Q: The target is an acyl-CoA thioesterase from Micrococcales: MTADLTHVLTMWDGDEASRALGMEATVIEVDHAVVRMTVTAAMVNGHDIAHGGYLFTLADSTFALVCNSGGHPTVAAGADITFIAAARRGDVLVAQGWARASYGRSGLTDVTVTREADGAVIAEFRGRSRTLSSAPTRADEQL

The starting design is a 71-residue minibinder: SKAKRIRRLAKKIAKNMRMEDPKAEKAYKEYIKLLVKKGRTRSLKALAKMLKRYMKDDPKVQKLAKKLIAQ

Predicted starting complex, target first:
Amino acid sequence: MTADLTHVLTMWDGDEASRALGMEATVIEVDHAVVRMTVTAAMVNGHDIAHGGYLFTLADSTFALVCNSGGHPTVAAGADITFIAAARRGDVLVAQGWARASYGRSGLTDVTVTREADGAVIAEFRGRSRTLSSAPTRADEQL
Amino acid sequence: SKAKRIRRLAKKIAKNMRMEDPKAEKAYKEYIKLLVKKGRTRSLKALAKMLKRYMKDDPKVQKLAKKLIAQ
Repeated sequence: MTADLTHVLTMWDGDEASRALGMEATVIEVDHAVVRMTVTAAMVNGHDIAHGGYLFTLADSTFALVCNSGGHPTVAAGADITFIAAARRGDVLVAQGWARASYGRSGLTDVTVTREADGAVIAEFRGRSRTLSSAPTRADEQL
Repeated sequence: SKAKRIRRLAKKIAKNMRMEDPKAEKAYKEYIKLLVKKGRTRSLKALAKMLKRYMKDDPKVQKLAKKLIAQ
């Protein structure tokens, strides 16, 4: 019952990609995470619209926090994103992630990306995760 | 320097912080110590913002976090 957040906090400290993009985690708890990121000039195209890859990375980093929050190393098995509205230079984006389902070593996590200033939904993301085995490899399972 | 003040305030937060869940408390205390050791001052500010939101009922942590954020 008592959560051990050591794994996910250590993972976050080592996440150079998220750090390089200026991501700030404002919530890290079991099955829930919130990450903020400001859209910089380096993230936008010629119309000052954030490239979708940066939106995907923000949602993916938030998903990684959620699915690793149970204390076991967990990797992405797939993800889907829908871009709903443009994000522009200077926007502060908030990614809120919630675990939705857990079944065996698999999980589903939803992440909603909003603009902090007006609450507009920028993107919706669903990640599929797979918790890595701590036991020797079993012939009837694959990670 | 600002960096030295941030690290000092972070150490005080780790010393004084109490959470209902003792495993979470231990994990966050060790995380603060790690960030201090690595000189991760932006991460310490982000963590202080998190703790200010999360630990609303701890007046000592509230005061220390506010000071750290203000650096």

How does it sit?

A: The structures and outcomes here all come from computation, with nothing measured. On the binder's second helix, K23, A27, Y28 and Y31 cover the target's N-terminal stretch, including L5 and L9, and Y28 hydrogen-bonds to the backbone of target I28. Binder K38 and R40 form salt bridges with target D13. The third helix lies along a target strand, with binder K49 pairing with target E24 and binder M50 resting on target A25, T26 and I28.

Q: How does the binder fare with D21->T, K23->Q, A46->V and Y54->H?

A: This mutant ranks about level with the start, which remains the running best. Q23 keeps target T2 but loses A3, T21 lets go of T2, and V46 meets target E24 as alanine does. H54 only grazes the strand. The lost contacts seem dispensable here.

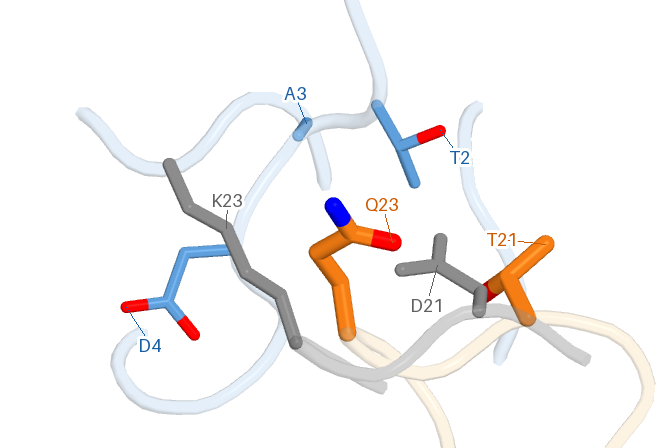
K23->Q and D21->T, with old side chains in gray, new ones in orange, and target T2, A3 and D4 in blue. Here and below, any dashes link polar atoms that lie close in one sampled model; the description keeps to bonds found in a majority of the models.

Q: What about K4->R with T41->D?

A: The pair is predicted to be harmful. The mutant cannot be placed reliably on the target, yet neither original residue makes a steady contact, so the contacts offer no explanation.

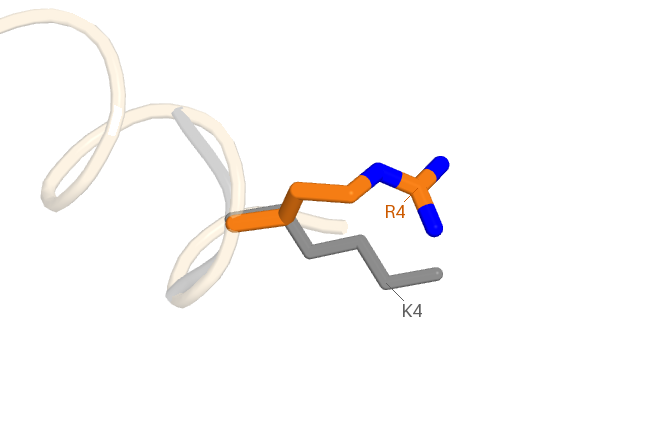
K4->R overlaid on the starting pose, with no target residue near enough to draw.

Q: And D21->L with M50->I?

A: It scores below the start, and its pose is uncertain. Binder D21 originally touches target T2, while M50 spreads across the strand. Branched isoleucine may fit there less easily than flexible methionine, though either mutation could be responsible.

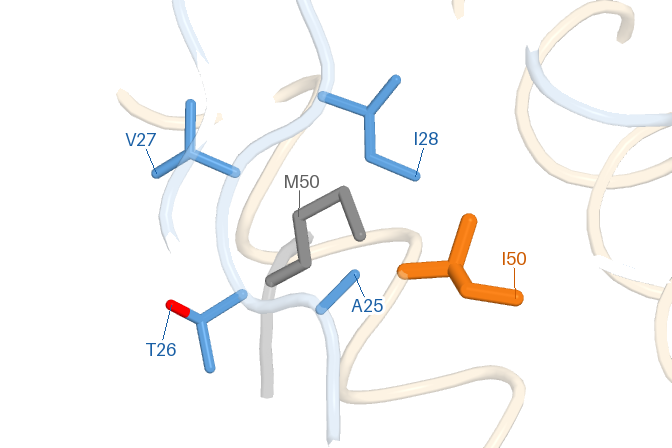
M50->I overlaid on the starting pose, beside target A25, T26, V27 and I28.

Q: What comes of A24->P, Y28->W, L34->A and Y54->I?

A: They rank lower, with no dependable pose. Of the original residues, only Y28 is closely engaged, at target L5, L9 and I28. Tryptophan lacks its hydroxyl, and proline could disturb the second helix, so there is more than one plausible cause.

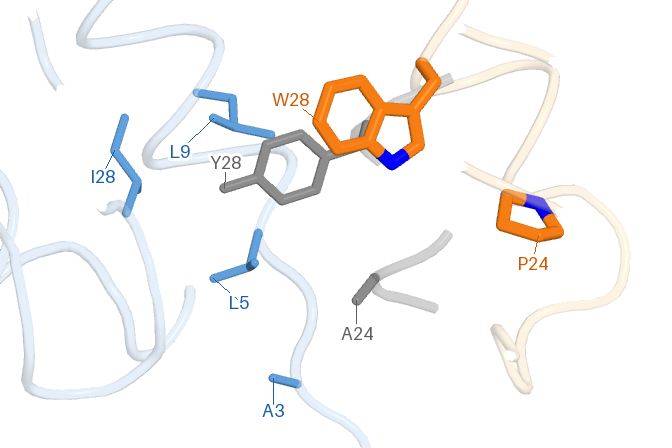
Y28->W and A24->P overlaid on the starting pose, near target A3, L5, L9 and I28.

Q: How about L35->S, R40->D, M50->T and Y54->R?

A: The set is predicted to be harmful, and its new contacts are uncertain. It removes R40's salt bridges to target D13 and E16 and shrinks the side chains lying against D13 and the strand. Lost packing may contribute, but no single mutation can be blamed.

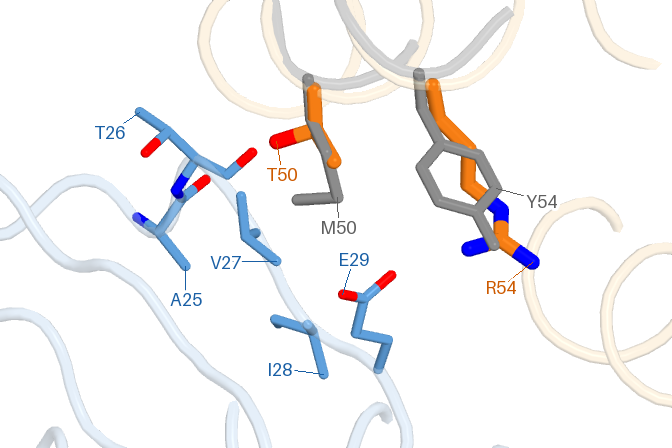
M50->T and Y54->R overlaid on the starting pose, along target A25 through E29.

Q: What do S43->Q and L64->I do?

A: They are predicted to be harmless but bring no gain, so neither is kept. Unlike serine, Q43 just reaches target W12, E24 and A25, while position 64 stays off the interface. Binder R42 picks up target G22 and E24, and binder R53 loses target T26.

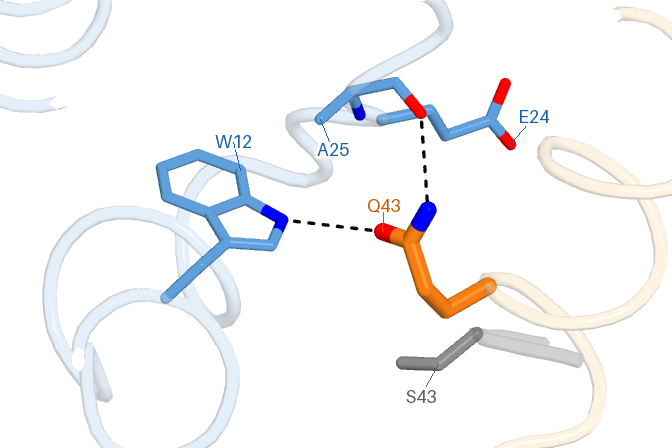
S43->Q near target W12, E24 and A25.

Q: And A27->D with L35->A?

A: That mutant ranks lower and finds no clear placement. A27 originally nestles against target L5 and T6, where a charged aspartate could be costly to bury. Alanine at 35 also has less reach toward target D13.

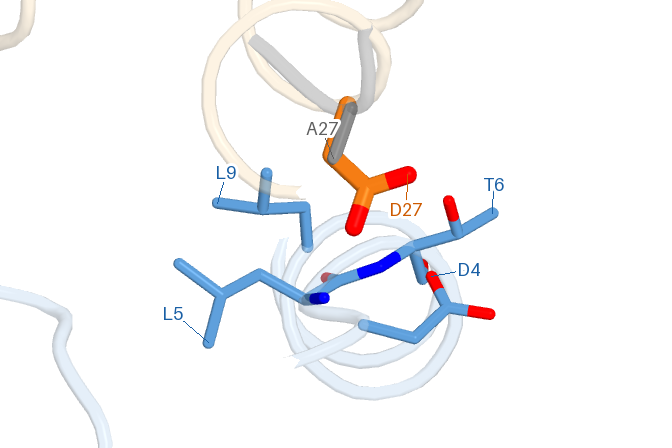
A27->D overlaid on the starting pose, near target D4, L5, T6 and L9.

Q: What happens with K23->R, A24->P, L34->Q and K38->F?

A: Together they score below the start, leaving the pose unresolved. Phenylalanine cannot replace K38's salt bridge to target D13, and proline again enters the second helix. Either might account for the drop.

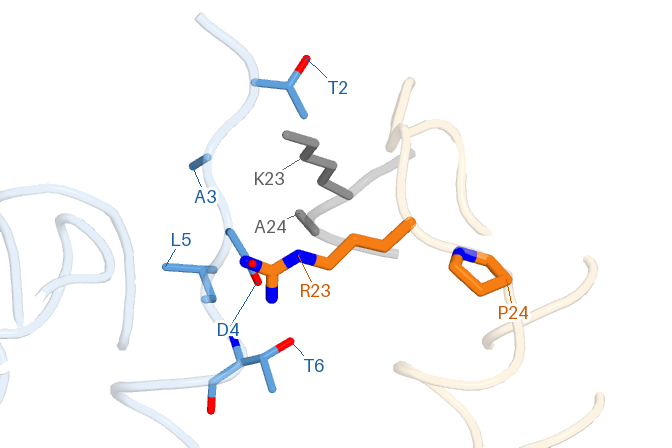
K23->R and A24->P overlaid on the starting pose, beside target T2 through T6.

Q: How does R5->K with T41->P compare?

A: It ranks lower, without a trustworthy pose. Neither original residue holds the target steadily, so any explanation is indirect, perhaps a change in how the third helix begins.

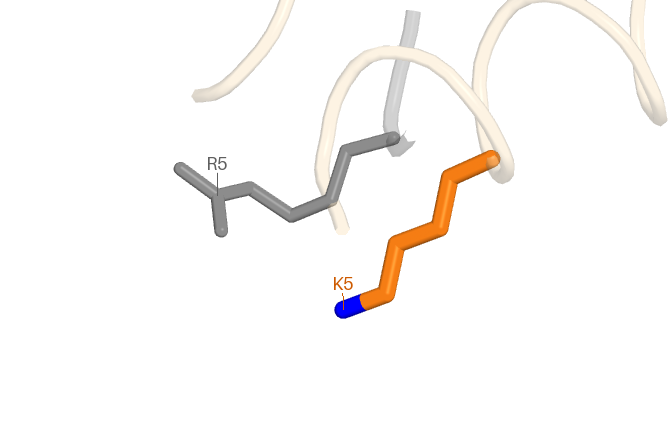
R5->K overlaid on the starting pose, with no target residue in drawing range.

Q: What about L35->N and A46->G?

A: These are predicted to be harmful, and the placement is unclear. L35 and A46 originally lean on target D13 and E24, respectively. Asparagine and glycine offer less nonpolar surface and favor helices less, which may weaken both sites.

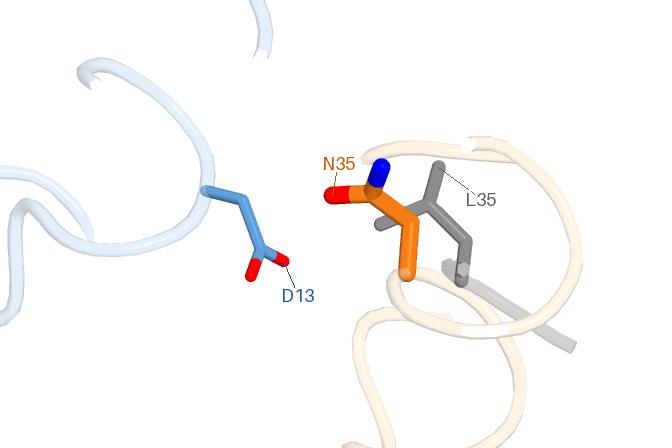
L35->N overlaid on the starting pose, next to target D13.

Q: And K23->S with M50->R?

A: This scores below the start, with no reliable pose. Serine shortens the side chain covering target T2 and A3, and arginine brings charge to a partly nonpolar stretch of strand. Methionine may suit that spot better, though it is never changed alone.

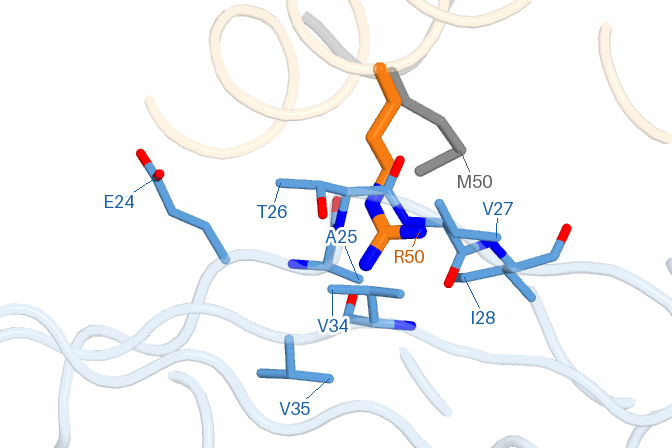
M50->R overlaid on the starting pose, near target E24 through I28, V34 and V35.

Q: What follows from R40->D and Y54->K?

A: The pair is predicted to be helpful and becomes the running best. R40 bridges to target D13 and E16 but sits near the positive target R19, whereas D40 forms a salt bridge with R19. K54, like the tyrosine, only skims target E29, and binder R42 gains a hydrogen bond to R19's backbone. Relieved repulsion could help, as could a positive charge near E29.

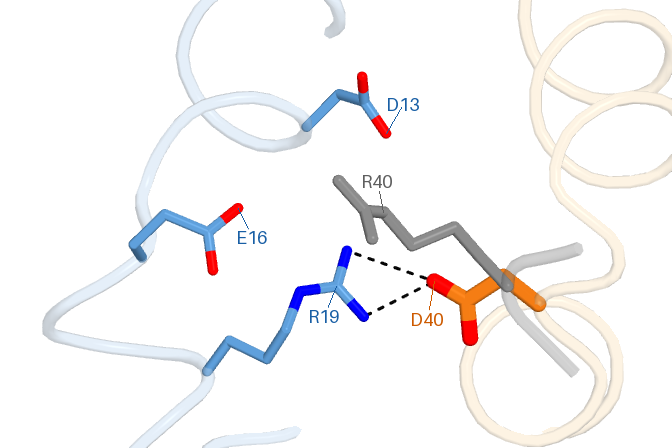
R40->D with target D13, E16 and R19.

Q: From there, what do L34->R and D40->R give?

A: The mutant ranks far lower than the running best, and its pose is in doubt. It replaces a leucine now resting on target D13 and removes the acidic partner of target R19. Added positive charge may be unwelcome here, but the two effects cannot be separated.

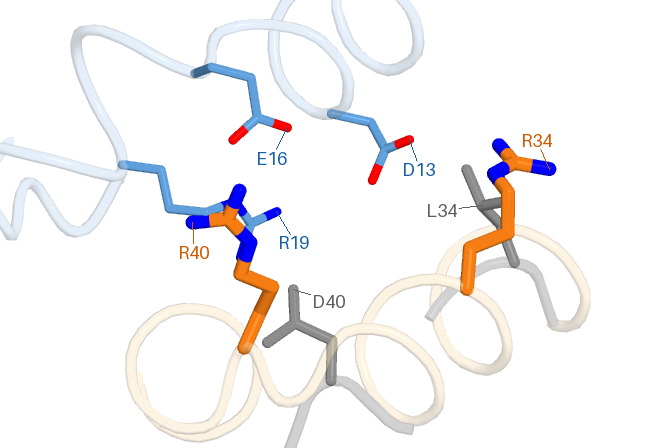
L34->R and D40->R overlaid on the running best's pose, near target D13, E16 and R19.

Q: Suppose L34->R and D40->R come with K23->R and A65->L?

A: That also scores below the running best, with no settled placement. The same leucine and aspartate are gone, and the lysine touching target T2 changes too. A65 has no steady target contact to lose.

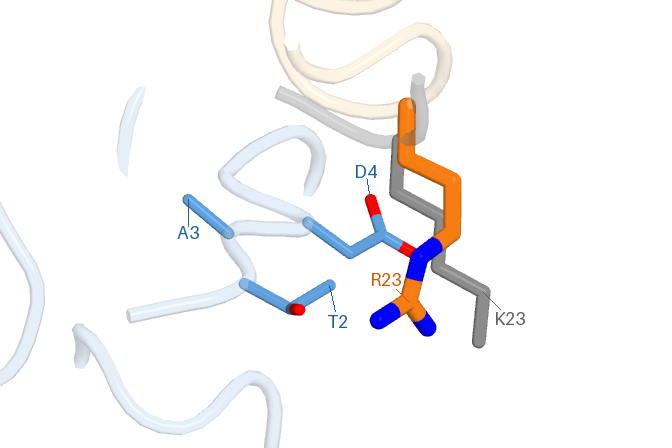
K23->R beside target T2, A3 and D4.

Q: How about K38->R with S43->Q?

A: This mutant ranks far higher, and both mutations carry forward. Where lysine bridges only to target D13, R38 pairs with D13 and E16 and hydrogen-bonds to D13's backbone, despite lying near target R19. Q43 replaces a barely engaged serine and hydrogen-bonds to target W12 and the backbone of target A25, though binder K49 loses its bridge to target E24. Since Q43 brings no gain in the earlier mutant, its value may depend on its neighbors.

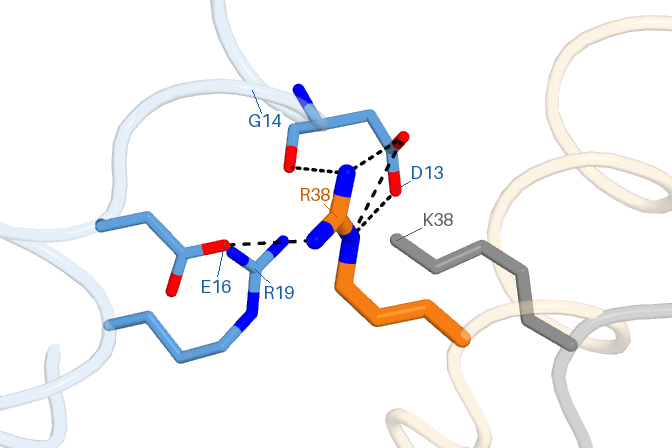
K38->R with target D13, G14, E16 and R19.

Q: What is the effect of Y31->W and L34->R?

A: They are predicted to be very harmful. W31 extends the tyrosine's contacts from target L9 and D13 to W12 and I28, and R34 adds a salt bridge to D13. However, binder A27 loses target L5, and binder Y28 and R38 lose their hydrogen bonds to the target backbone. The larger side chains may be displacing more valuable contacts.

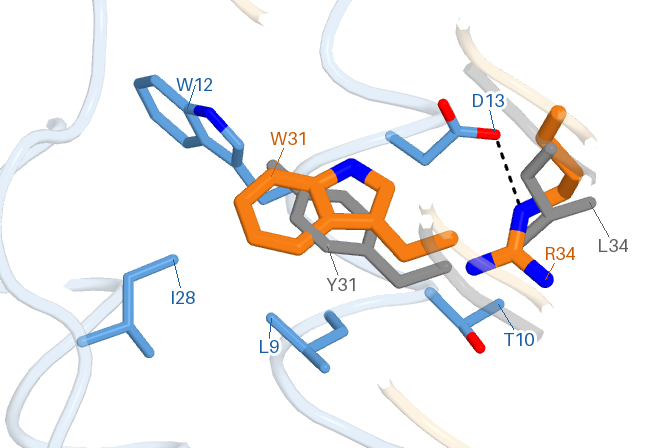
Y31->W and L34->R among target L9, T10, W12, D13 and I28.

Q: And D21->A with A46->V?

A: It scores far below the running best and cannot be placed with confidence. Beforehand, D21 only brushes target T2 and A46 sits against target E24. The first mutant tolerates valine and the loss of aspartate, so these contacts do not readily explain the drop.

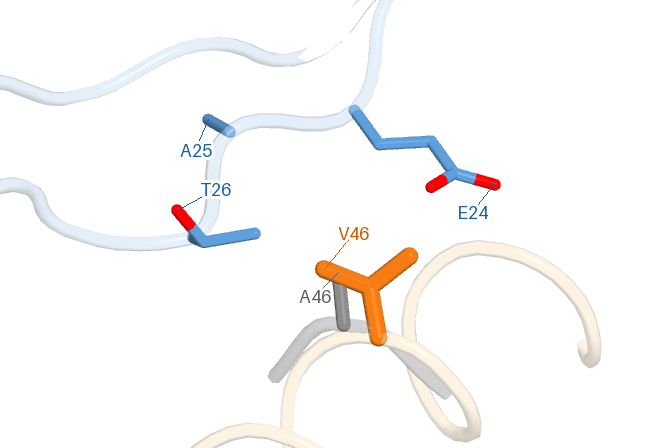
A46->V near target E24, A25 and T26.

Q: What about K4->R, D40->R, L47->F and L64->I?

A: The combination ranks higher and becomes the running best. R40 trades aspartate's bridge to target R19 for a salt bridge and backbone hydrogen bond to target D13, while binder R38 gives up part of its hold on D13. The other mutations make no steady target contact and might act through the fold. The preferred charge at position 40 may depend on context.

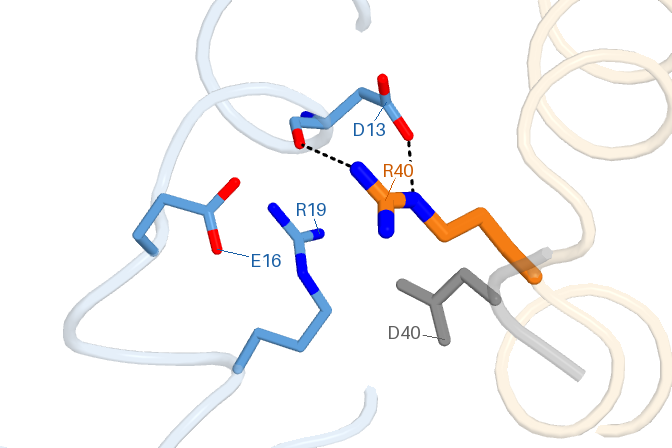
D40->R with target D13, E16 and R19.

Q: How do K52->L and A65->L fare?

A: They are predicted to be helpful and are kept. Neither position touches the target steadily, before or after. Binder K54 settles against target E29 while binder M50 leaves target T26. The leucines might adjust how the helices pack, but the contacts alone do not establish a cause.

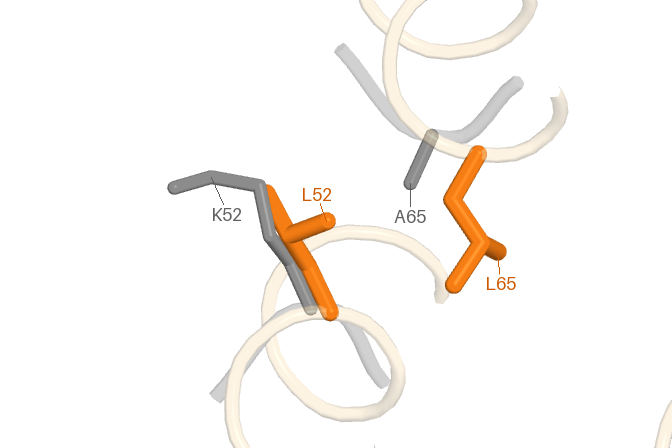
K52->L and A65->L, with no target residue close enough to show.

Q: Which design is best overall?

A: That one, which ranks far higher than the start: SKARRIRRLAKKIAKNMRMEDPKAEKAYKEYIKLLVKRGRTRQLKAFAKMLLRKMKDDPKVQKILKKLIAQ

It carries K4->R, K38->R, S43->Q, L47->F, K52->L, Y54->K, L64->I and A65->L, with position 40 back to arginine. Its interface is predicted with confidence.

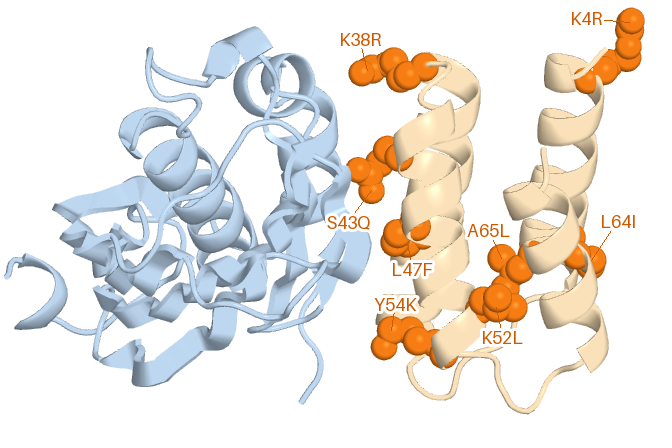
The final complex, with the target in pale blue, the binder in pale orange and side chains that differ from the start as orange spheres.

Q: What does this target want from a binder?

A: The predictions favor a nonpolar patch flanked by polar anchors. On the binder, small A27 and aromatic Y28 and Y31 cover target L5 and L9, with Y28 hydrogen-bonding to the backbone of target I28. Leucine at 34 and arginines at 38 and 40 surround target D13, although aspartate at 40 can pair with target R19 instead. Along the strand, glutamine at 43 bonds to target W12 and the A25 backbone, methionine at 50 covers target V27, and positive side chains at 42 and 54 meet target E24 and E29.

The predictions disfavor mutants with proline at 24 or 41, aspartate at 27, tryptophan at 28 or 31, arginine at 34, or replacements for L35 and M50. All of these come with other mutations, so each warning is tentative. Extra contacts that cost existing backbone hydrogen bonds appear to be a poor trade.